Mutating a nanobody against a Spo0E-like protein

The target was a Spo0E-like sporulation regulatory protein from Caloranaerobacter azorensis: MDLLQSIRQAEIQLEVAESIFNHAEDPELIDIAIIDMLSAEKKLNRLRKLAKKEGVKSGNYITSFR

The starting binder was a nanobody (VHH): QVQLQESGGGLVQAGGSLRLSCAVSGITVSSAIMYWYRQAPGKQRELVAIIGTIGRTGYADSAKGRFTISRDNTKNTVYLQMDNLKPEDTAVYYCNALHSHYSYWGQGTQVTVSS

Computed backbone of the complex, before any changes:
Amino acid sequence: MDLLQSIRQAEIQLEVAESIFNHAEDPELIDIAIIDMLSAEKKLNRLRKLAKKEGVKSGNYITSFR
Amino acid sequence: QVQLQESGGGLVQAGGSLRLSCAVSGITVSSAIMYWYRQAPGKQRELVAIIGTIGRTGYADSAKGRFTISRDNTKNTVYLQMDNLKPEDTAVYYCNALHSHYSYWGQGTQVTVSS
Repeated sequence: MDLLQSIRQAEIQLEVAESIFNHAEDPELIDIAIIDMLSAEKKLNRLRKLAKKEGVKSGNYITSFR
Repeated sequence: QVQLQESGGGLVQAGGSLRLSCAVSGITVSSAIMYWYRQAPGKQRELVAIIGTIGRTGYADSAKGRFTISRDNTKNTVYLQMDNLKPEDTAVYYCNALHSHYSYWGQGTQVTVSS
């Protein structure tokens, strides 16, 4: 799997989860959204660390949060 | 210009409490998703608490029941009330705002919990 592609997928997960967190009415969906936000953040931290380690350069693959 | 400024960190004994503040300028806190993160030495930064634009809150498992995120819209300030503190809570705590698809970070405030 492409590392930059994995970073983009985690960013999308975070964006979707934040939208659900802010707009959903169902408490179960809100709880799932919080889990998804926490999971996406952990995944991004690991993927960004790997990208730096392998010298992968992308100027804007983290556009929503950093 | 958007600025976030954390305060309220310090040294506290286990079982104690602290209240962190994040004073925000340049944006309205109720128009942003506001976060508290923390990072201990040698560890990855982790999300601790979230407050959404409508005031809905969420917490990491490590914070549930002990930490409370809140917001004062008249002071444009976000708080993290931390109770029953443990040595494992020792970290630099960061305030973060997501507003209009852009993320803003404070400089961080050190919290040290002694046993």

Residues are numbered sequentially along each chain, without an antibody numbering scheme. All structures and outcomes below were computed, not measured, and real binding may differ.

The site was a largely helical surface of the target, where nonpolar F21, I30, I34, M37 and L38 lay among polar E18, N22 and E41. In the starting design, the binder's CDR1 met target E18, N22 and M37, while its CDR2 gathered around target F21. The binder's framework reached target L38, E41 and the C-terminal R66.

1. The first mutation was I54G, in CDR2, where the isoleucine only grazed target N22. Checked in silico, it looked like a wash, and the starting design was retained. Glycine also grazed N22, and binder S103 gained contact with target R66. The isoleucine apparently contributed little in this pose.

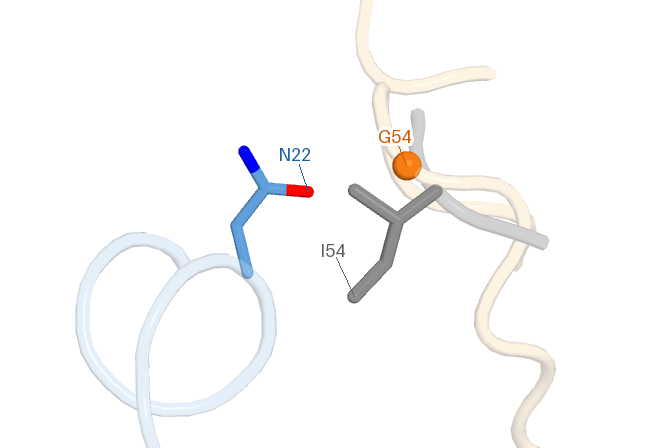
I54G beside target N22, with the old side chain in gray, the new one in orange and target residues in blue. The close-ups each come from a single predicted structure, whose polar contacts are dashed; the description keeps to bonds found in a majority of the models.

2. T57I replaced a CDR2 threonine at the fringe of target F21. Predicted binding stayed put, and the mutation was not kept. Isoleucine came no more fully into contact with the ring, so its extra hydrophobicity probably went unused.

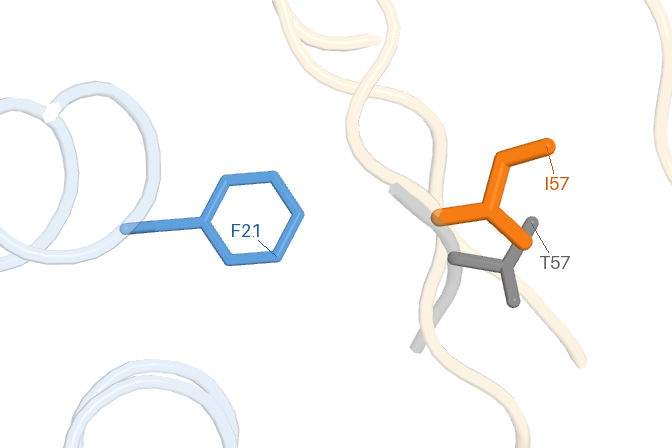
T57I beside target F21.

3. R56W/G58Y changed two CDR2 residues. R56 lay against target F21 and I30 and hydrogen-bonded to the backbone of target F21 and A24, while G58 skimmed target F21 and I34. Were the binder to take on the pair, the predicted result would be a loss of binding. The variant could not be placed reliably and was dropped. Tryptophan may have failed to replace arginine's hydrogen bonds, or tyrosine may have crowded the interface.

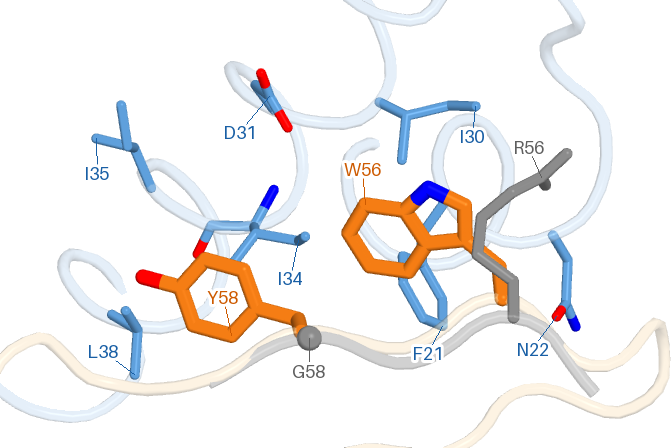
R56W/G58Y, laid onto the earlier design's pose, near target F21, I30 and I34.

4. T57L/L98N altered the threonine near target F21 and a CDR3 leucine in slight contact with target E18 and S64. Modelled affinity was maintained, and the starting design stood. L57 remained peripheral, while N98 hydrogen-bonded to E18. The new bond brought no evident gain, perhaps because it merely replaced bonds to water.

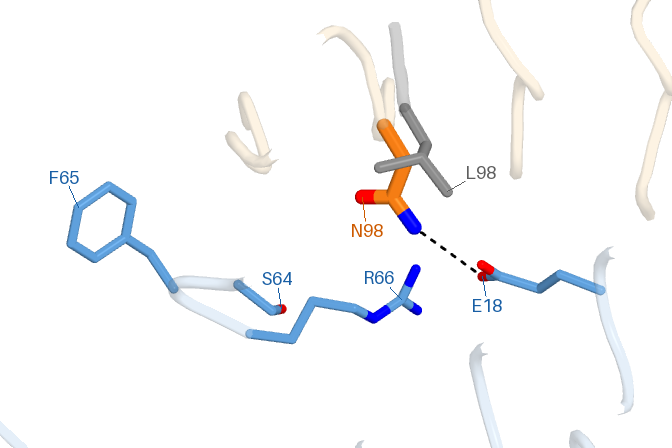
L98N near target E18, S64, F65 and R66.

5. I54Q/S103L replaced the isoleucine near target N22 and a CDR3 serine that brushed the target's tail at S64, F65 and R66. The variant's predicted affinity trailed that of the best design so far, and it was discarded. No dependable pose emerged. The slight original contacts did not explain the loss, and neither mutation could be singled out.

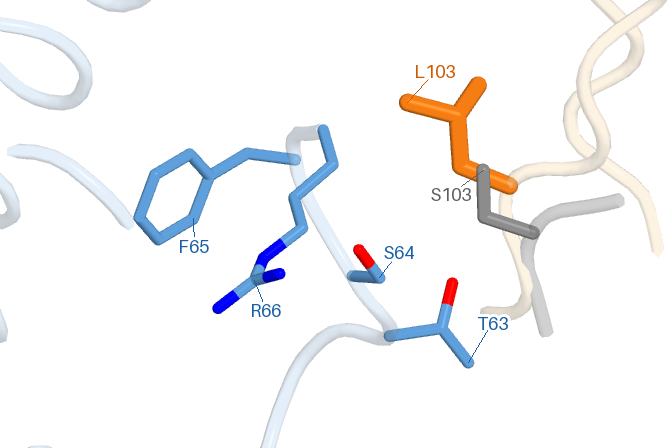
S103L near target residues T63 to R66.

6. I33T/S100N changed a CDR1 isoleucine resting against target E18 and N22, and a CDR3 serine with no stable target contact. In silico this looked like a large upgrade, and it became the best design so far. The pose shifted: T33 hydrogen-bonded to E18 and met target M37, binder Y35 reached target L38, and binder H101 met target E11 and made a backbone hydrogen bond to target R48. Binder Y37 and W105 let go of target E41 and R66, respectively. A small hydroxyl-bearing residue plausibly suited the E18 carboxylate better than isoleucine had. N100 still had no stable contact, but it could have influenced the loop, so the credit belonged to the pair.

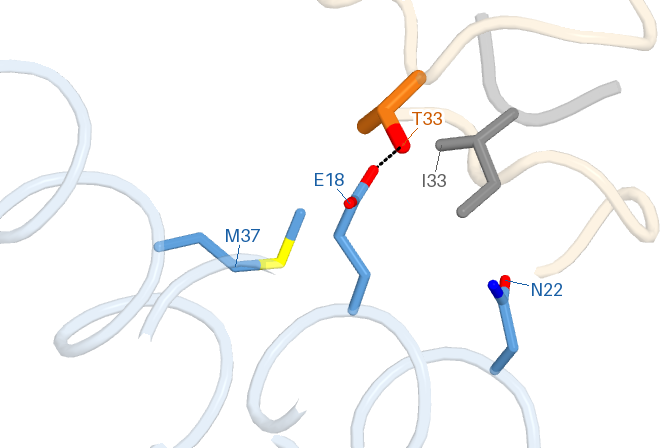
I33T beside target E18, N22 and M37.

7. G52F put an aromatic ring on a CDR2 glycine that lightly touched target F21 and N22. Predicted binding went down sharply, and the mutation was rejected. The model found no trustworthy pose. There was probably no room for a ring so near the helix, or the loop needed glycine's backbone freedom.

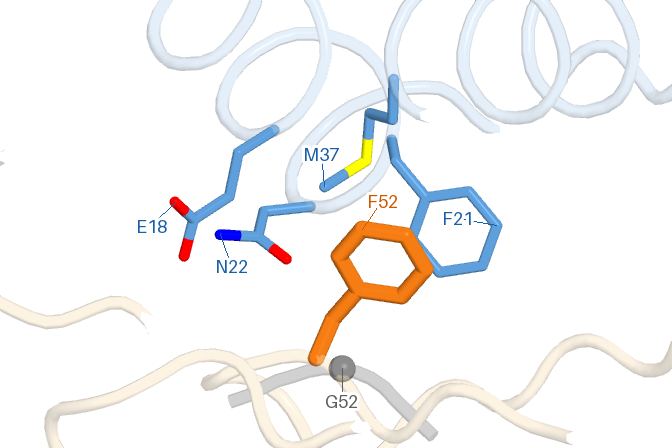
G52F near target E18, F21, N22 and M37.

8. T53E/Y102F replaced a CDR2 threonine that hydrogen-bonded to target N22 through both backbone and side chain, and a CDR3 tyrosine lying against target R48. Adopting the pair would be expected to weaken binding, so it was set aside. In a shifted pose, E53 still touched N22 but kept only the backbone bond, and F102 had no lasting contact. Binder T33 switched its hydrogen bond from target E18 to N22, while binder Y35 bonded to E18. The lost threonine bond or an added negative charge near an acidic surface may have contributed, although neither mutation was isolated here.

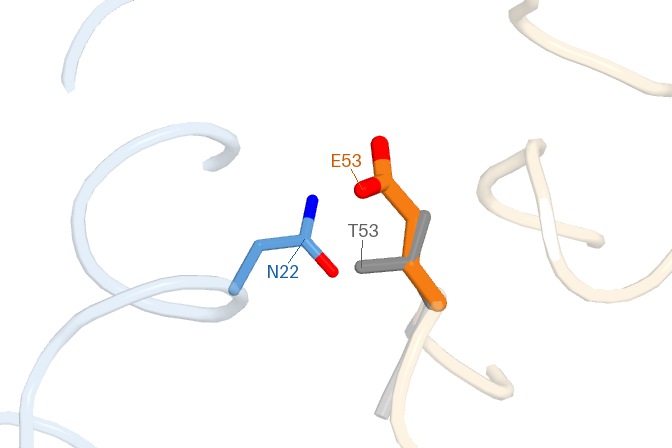
T53E beside target N22, with the old binder laid onto the new pose.

9. I54G was tried again, with the isoleucine now nestled against target N22. Modelled affinity worsened greatly, and isoleucine was retained. The variant had no reliable pose. The change of pose in variant 6 had apparently given this side chain a role, showing that a mutation's effect can depend on the design that receives it.

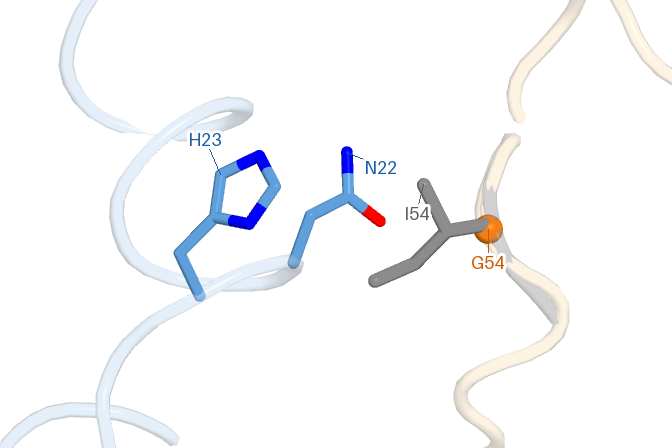
I54G, laid onto the earlier design's pose, near target N22 and H23.

10. T57L/H101K changed the threonine at the edge of target F21 and a well-connected CDR3 histidine. H101 lay against target E11 and E15, hydrogen-bonded to E15, and made a backbone hydrogen bond to target R48. The computed affinity fell far short of the best design so far, and the pair was dropped. L57 stayed marginal. K101 formed a salt bridge with E15 and kept the R48 bond but lost E11. Binder Y35 replaced T33 against target M37, and binder Y37 bonded to target E41. Since position 57 had been tolerant in the earlier pose, losing the histidine ring's fit was the likelier, though unproven, cause.

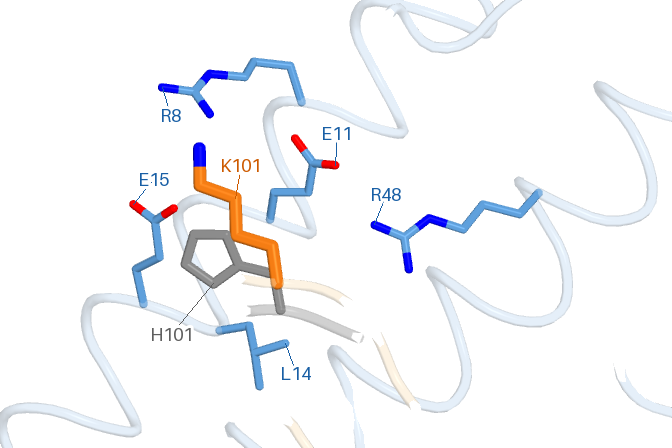
H101K among target E11, L14, E15 and R48.

11. I50T replaced a CDR2 isoleucine seated against target F21 and M37. The computed result was a large downgrade, and it was not kept. Threonine touched F21 and target I34 but not M37, which also lost contact with binder T33. A smaller, polar side chain probably covered this hydrophobic patch poorly.

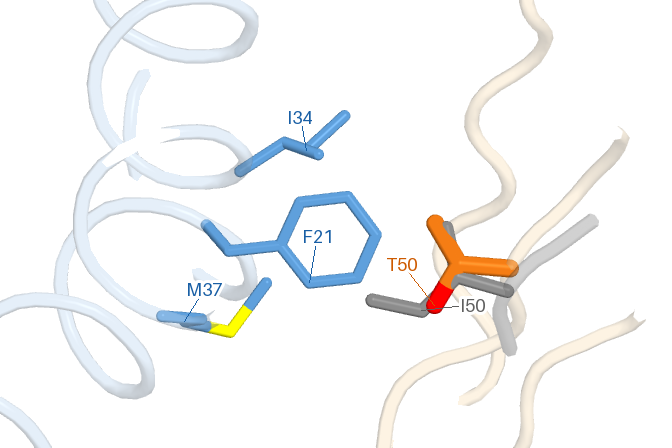
I50T beside target F21, I34 and M37.

12. G58A added a methyl group to the CDR2 glycine that skimmed target F21 and I34. Predicted binding went up, and the mutation was carried forward. A58 now pressed against F21. Binder Y35 took over from T33 at target M37, and binder Y35 and L47 both left target L38. The methyl probably filled a small gap beside the ring, one that the tyrosine of variant 3 may have overfilled.

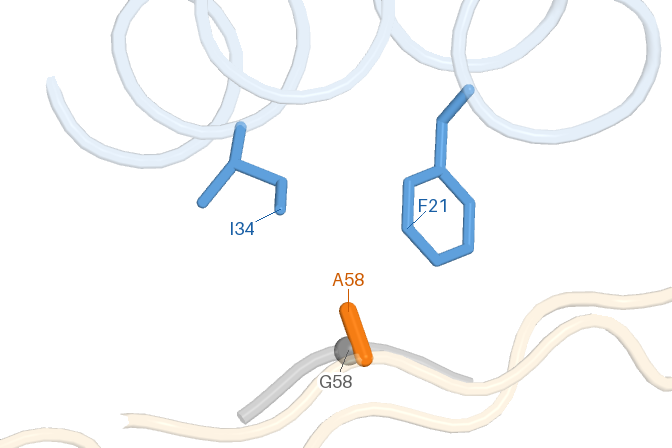
G58A beside target F21 and I34.

13. Y35R replaced a CDR1 tyrosine that leaned on target M37 and hydrogen-bonded to target E41. Were the binder to take it on, the expected result would be improved binding, and it joined the best design so far. R35 formed a salt bridge with E41. Binder I50 moved from target I34 to M37, which binder L98 also reached. Arginine likely gave the glutamate a better partner while nonpolar neighbors took over the methionine.

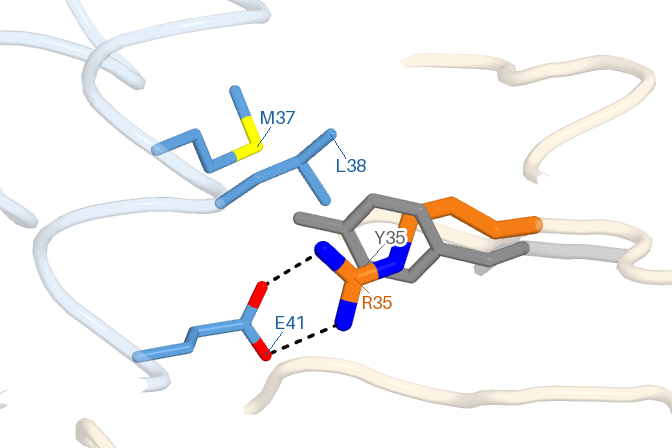
Y35R beside target M37, L38 and E41.

14. S103R replaced the CDR3 serine, which by now hydrogen-bonded to target E41. Affinity in the model worsened markedly, and serine was retained. The pose shifted, and both R103 and binder R35 formed salt bridges with target E18, while binder Y37 bonded to E41. Binder T33 traded E18 for target N22, where binder T53 lost a hydrogen bond and I54 lost contact. The second arginine seemed to pull the binder out of a better arrangement.

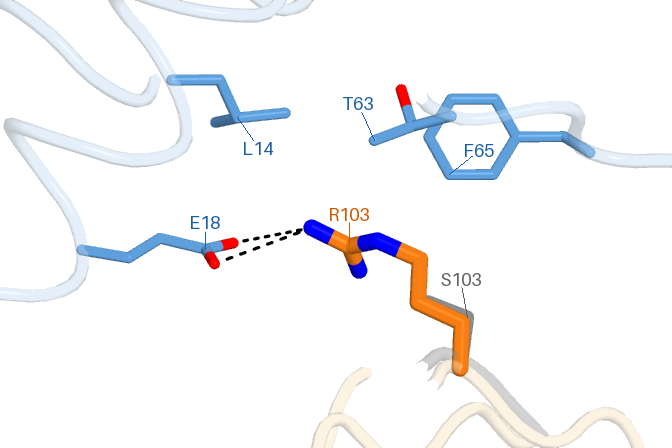
S103R near target L14, E18, T63 and F65, with the old binder laid onto the new pose.

15. Y102F, now alone, removed the hydroxyl from the CDR3 ring lying against target R48. Its predicted affinity roughly equaled that of the best design so far, which kept its tyrosine. F102 held the same contact, suggesting that the hydroxyl was dispensable. This made T53E the likelier cause of the loss in variant 8, although the background had since changed.

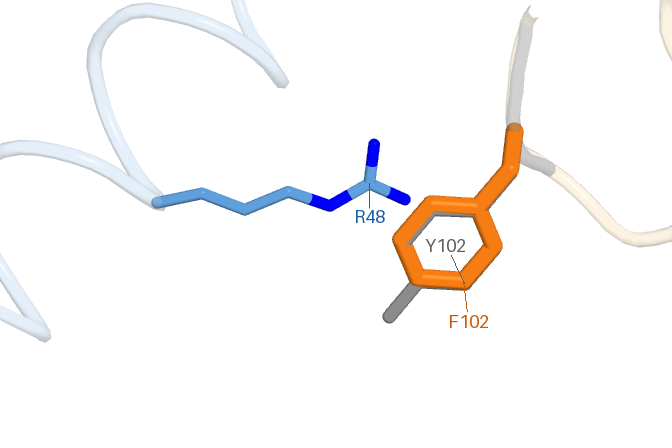
Y102F beside target R48.

16. T33R replaced the CDR1 threonine that hydrogen-bonded to target E18. Tested in silico, it looked like a large downgrade and was discarded. R33 lay against E18 and target M37 without forming a salt bridge. Binder I50 slid from M37 to target I34, binder L98 left E18, and binder T53 lost its backbone bond to target N22. Arginine was probably too long to pair with E18 from this position and displaced its neighbors.

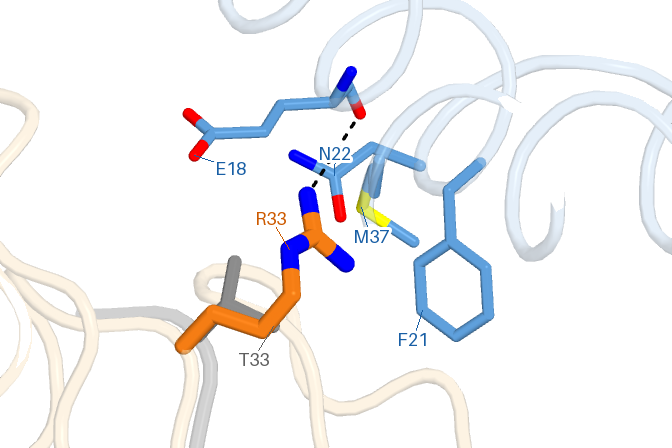
T33R among target E18, F21, N22 and M37.

17. I51L exchanged a CDR2 isoleucine with only a glancing contact to target F21. Predicted binding stayed about the same, and the mutation was not adopted. L51 had no persistent target contact, and binder T53 lost its backbone bond to target N22. The contacts did not explain why that loss carried no evident cost.

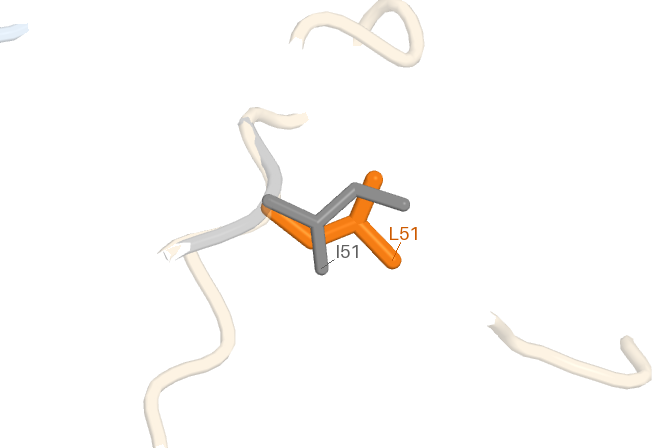
I51L, with no target residue close enough to be drawn.

The best design overall was variant 13, carrying I33T/Y35R/G58A/S100N. It had a confidently modelled interface and was predicted to bind far better than the starting design.

Its sequence was: QVQLQESGGGLVQAGGSLRLSCAVSGITVSSATMRWYRQAPGKQRELVAIIGTIGRTAYADSAKGRFTISRDNTKNTVYLQMDNLKPEDTAVYYCNALHNHYSYWGQGTQVTVSS

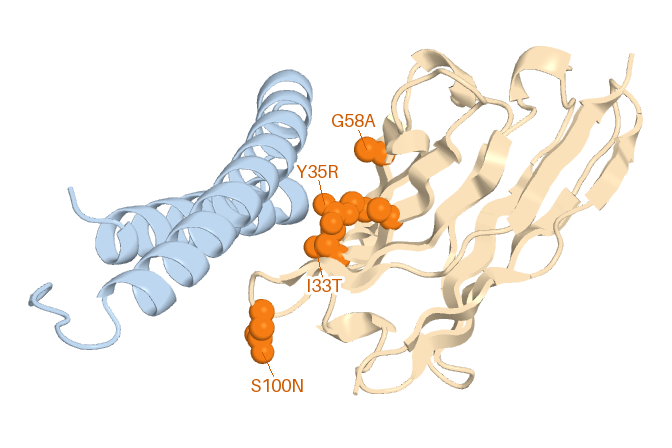
The final complex, with the target in pale blue, the binder in pale orange and side chains differing from the start as orange spheres.

The predictions favored close nonpolar coverage of target F21 and M37, supplied by an isoleucine at binder position 50, a small alanine at 58 and a leucine at 98. Binder R56 extended that coverage to target I30 while bonding to the target backbone, and T53 and I54 held target N22. Among the acidic residues, they favored a short hydrogen-bond donor at binder position 33 for target E18, and an arginine at 35 with a serine at 103 for target E41. Binder H101 engaged target E11, L14, E15 and R48, and either tyrosine or phenylalanine at 102 served against R48.

The predictions argued against bulk at binder position 52, a smaller polar residue at 50, and glycine at 54 in the final pose. Nonpolar substitutions at the peripheral positions 51 and 57 offered no evident gain. Despite the many glutamates, positive charge was favored only when well placed: arginine suited position 35, but was best avoided at 33 and 103, where it disturbed the surrounding contacts.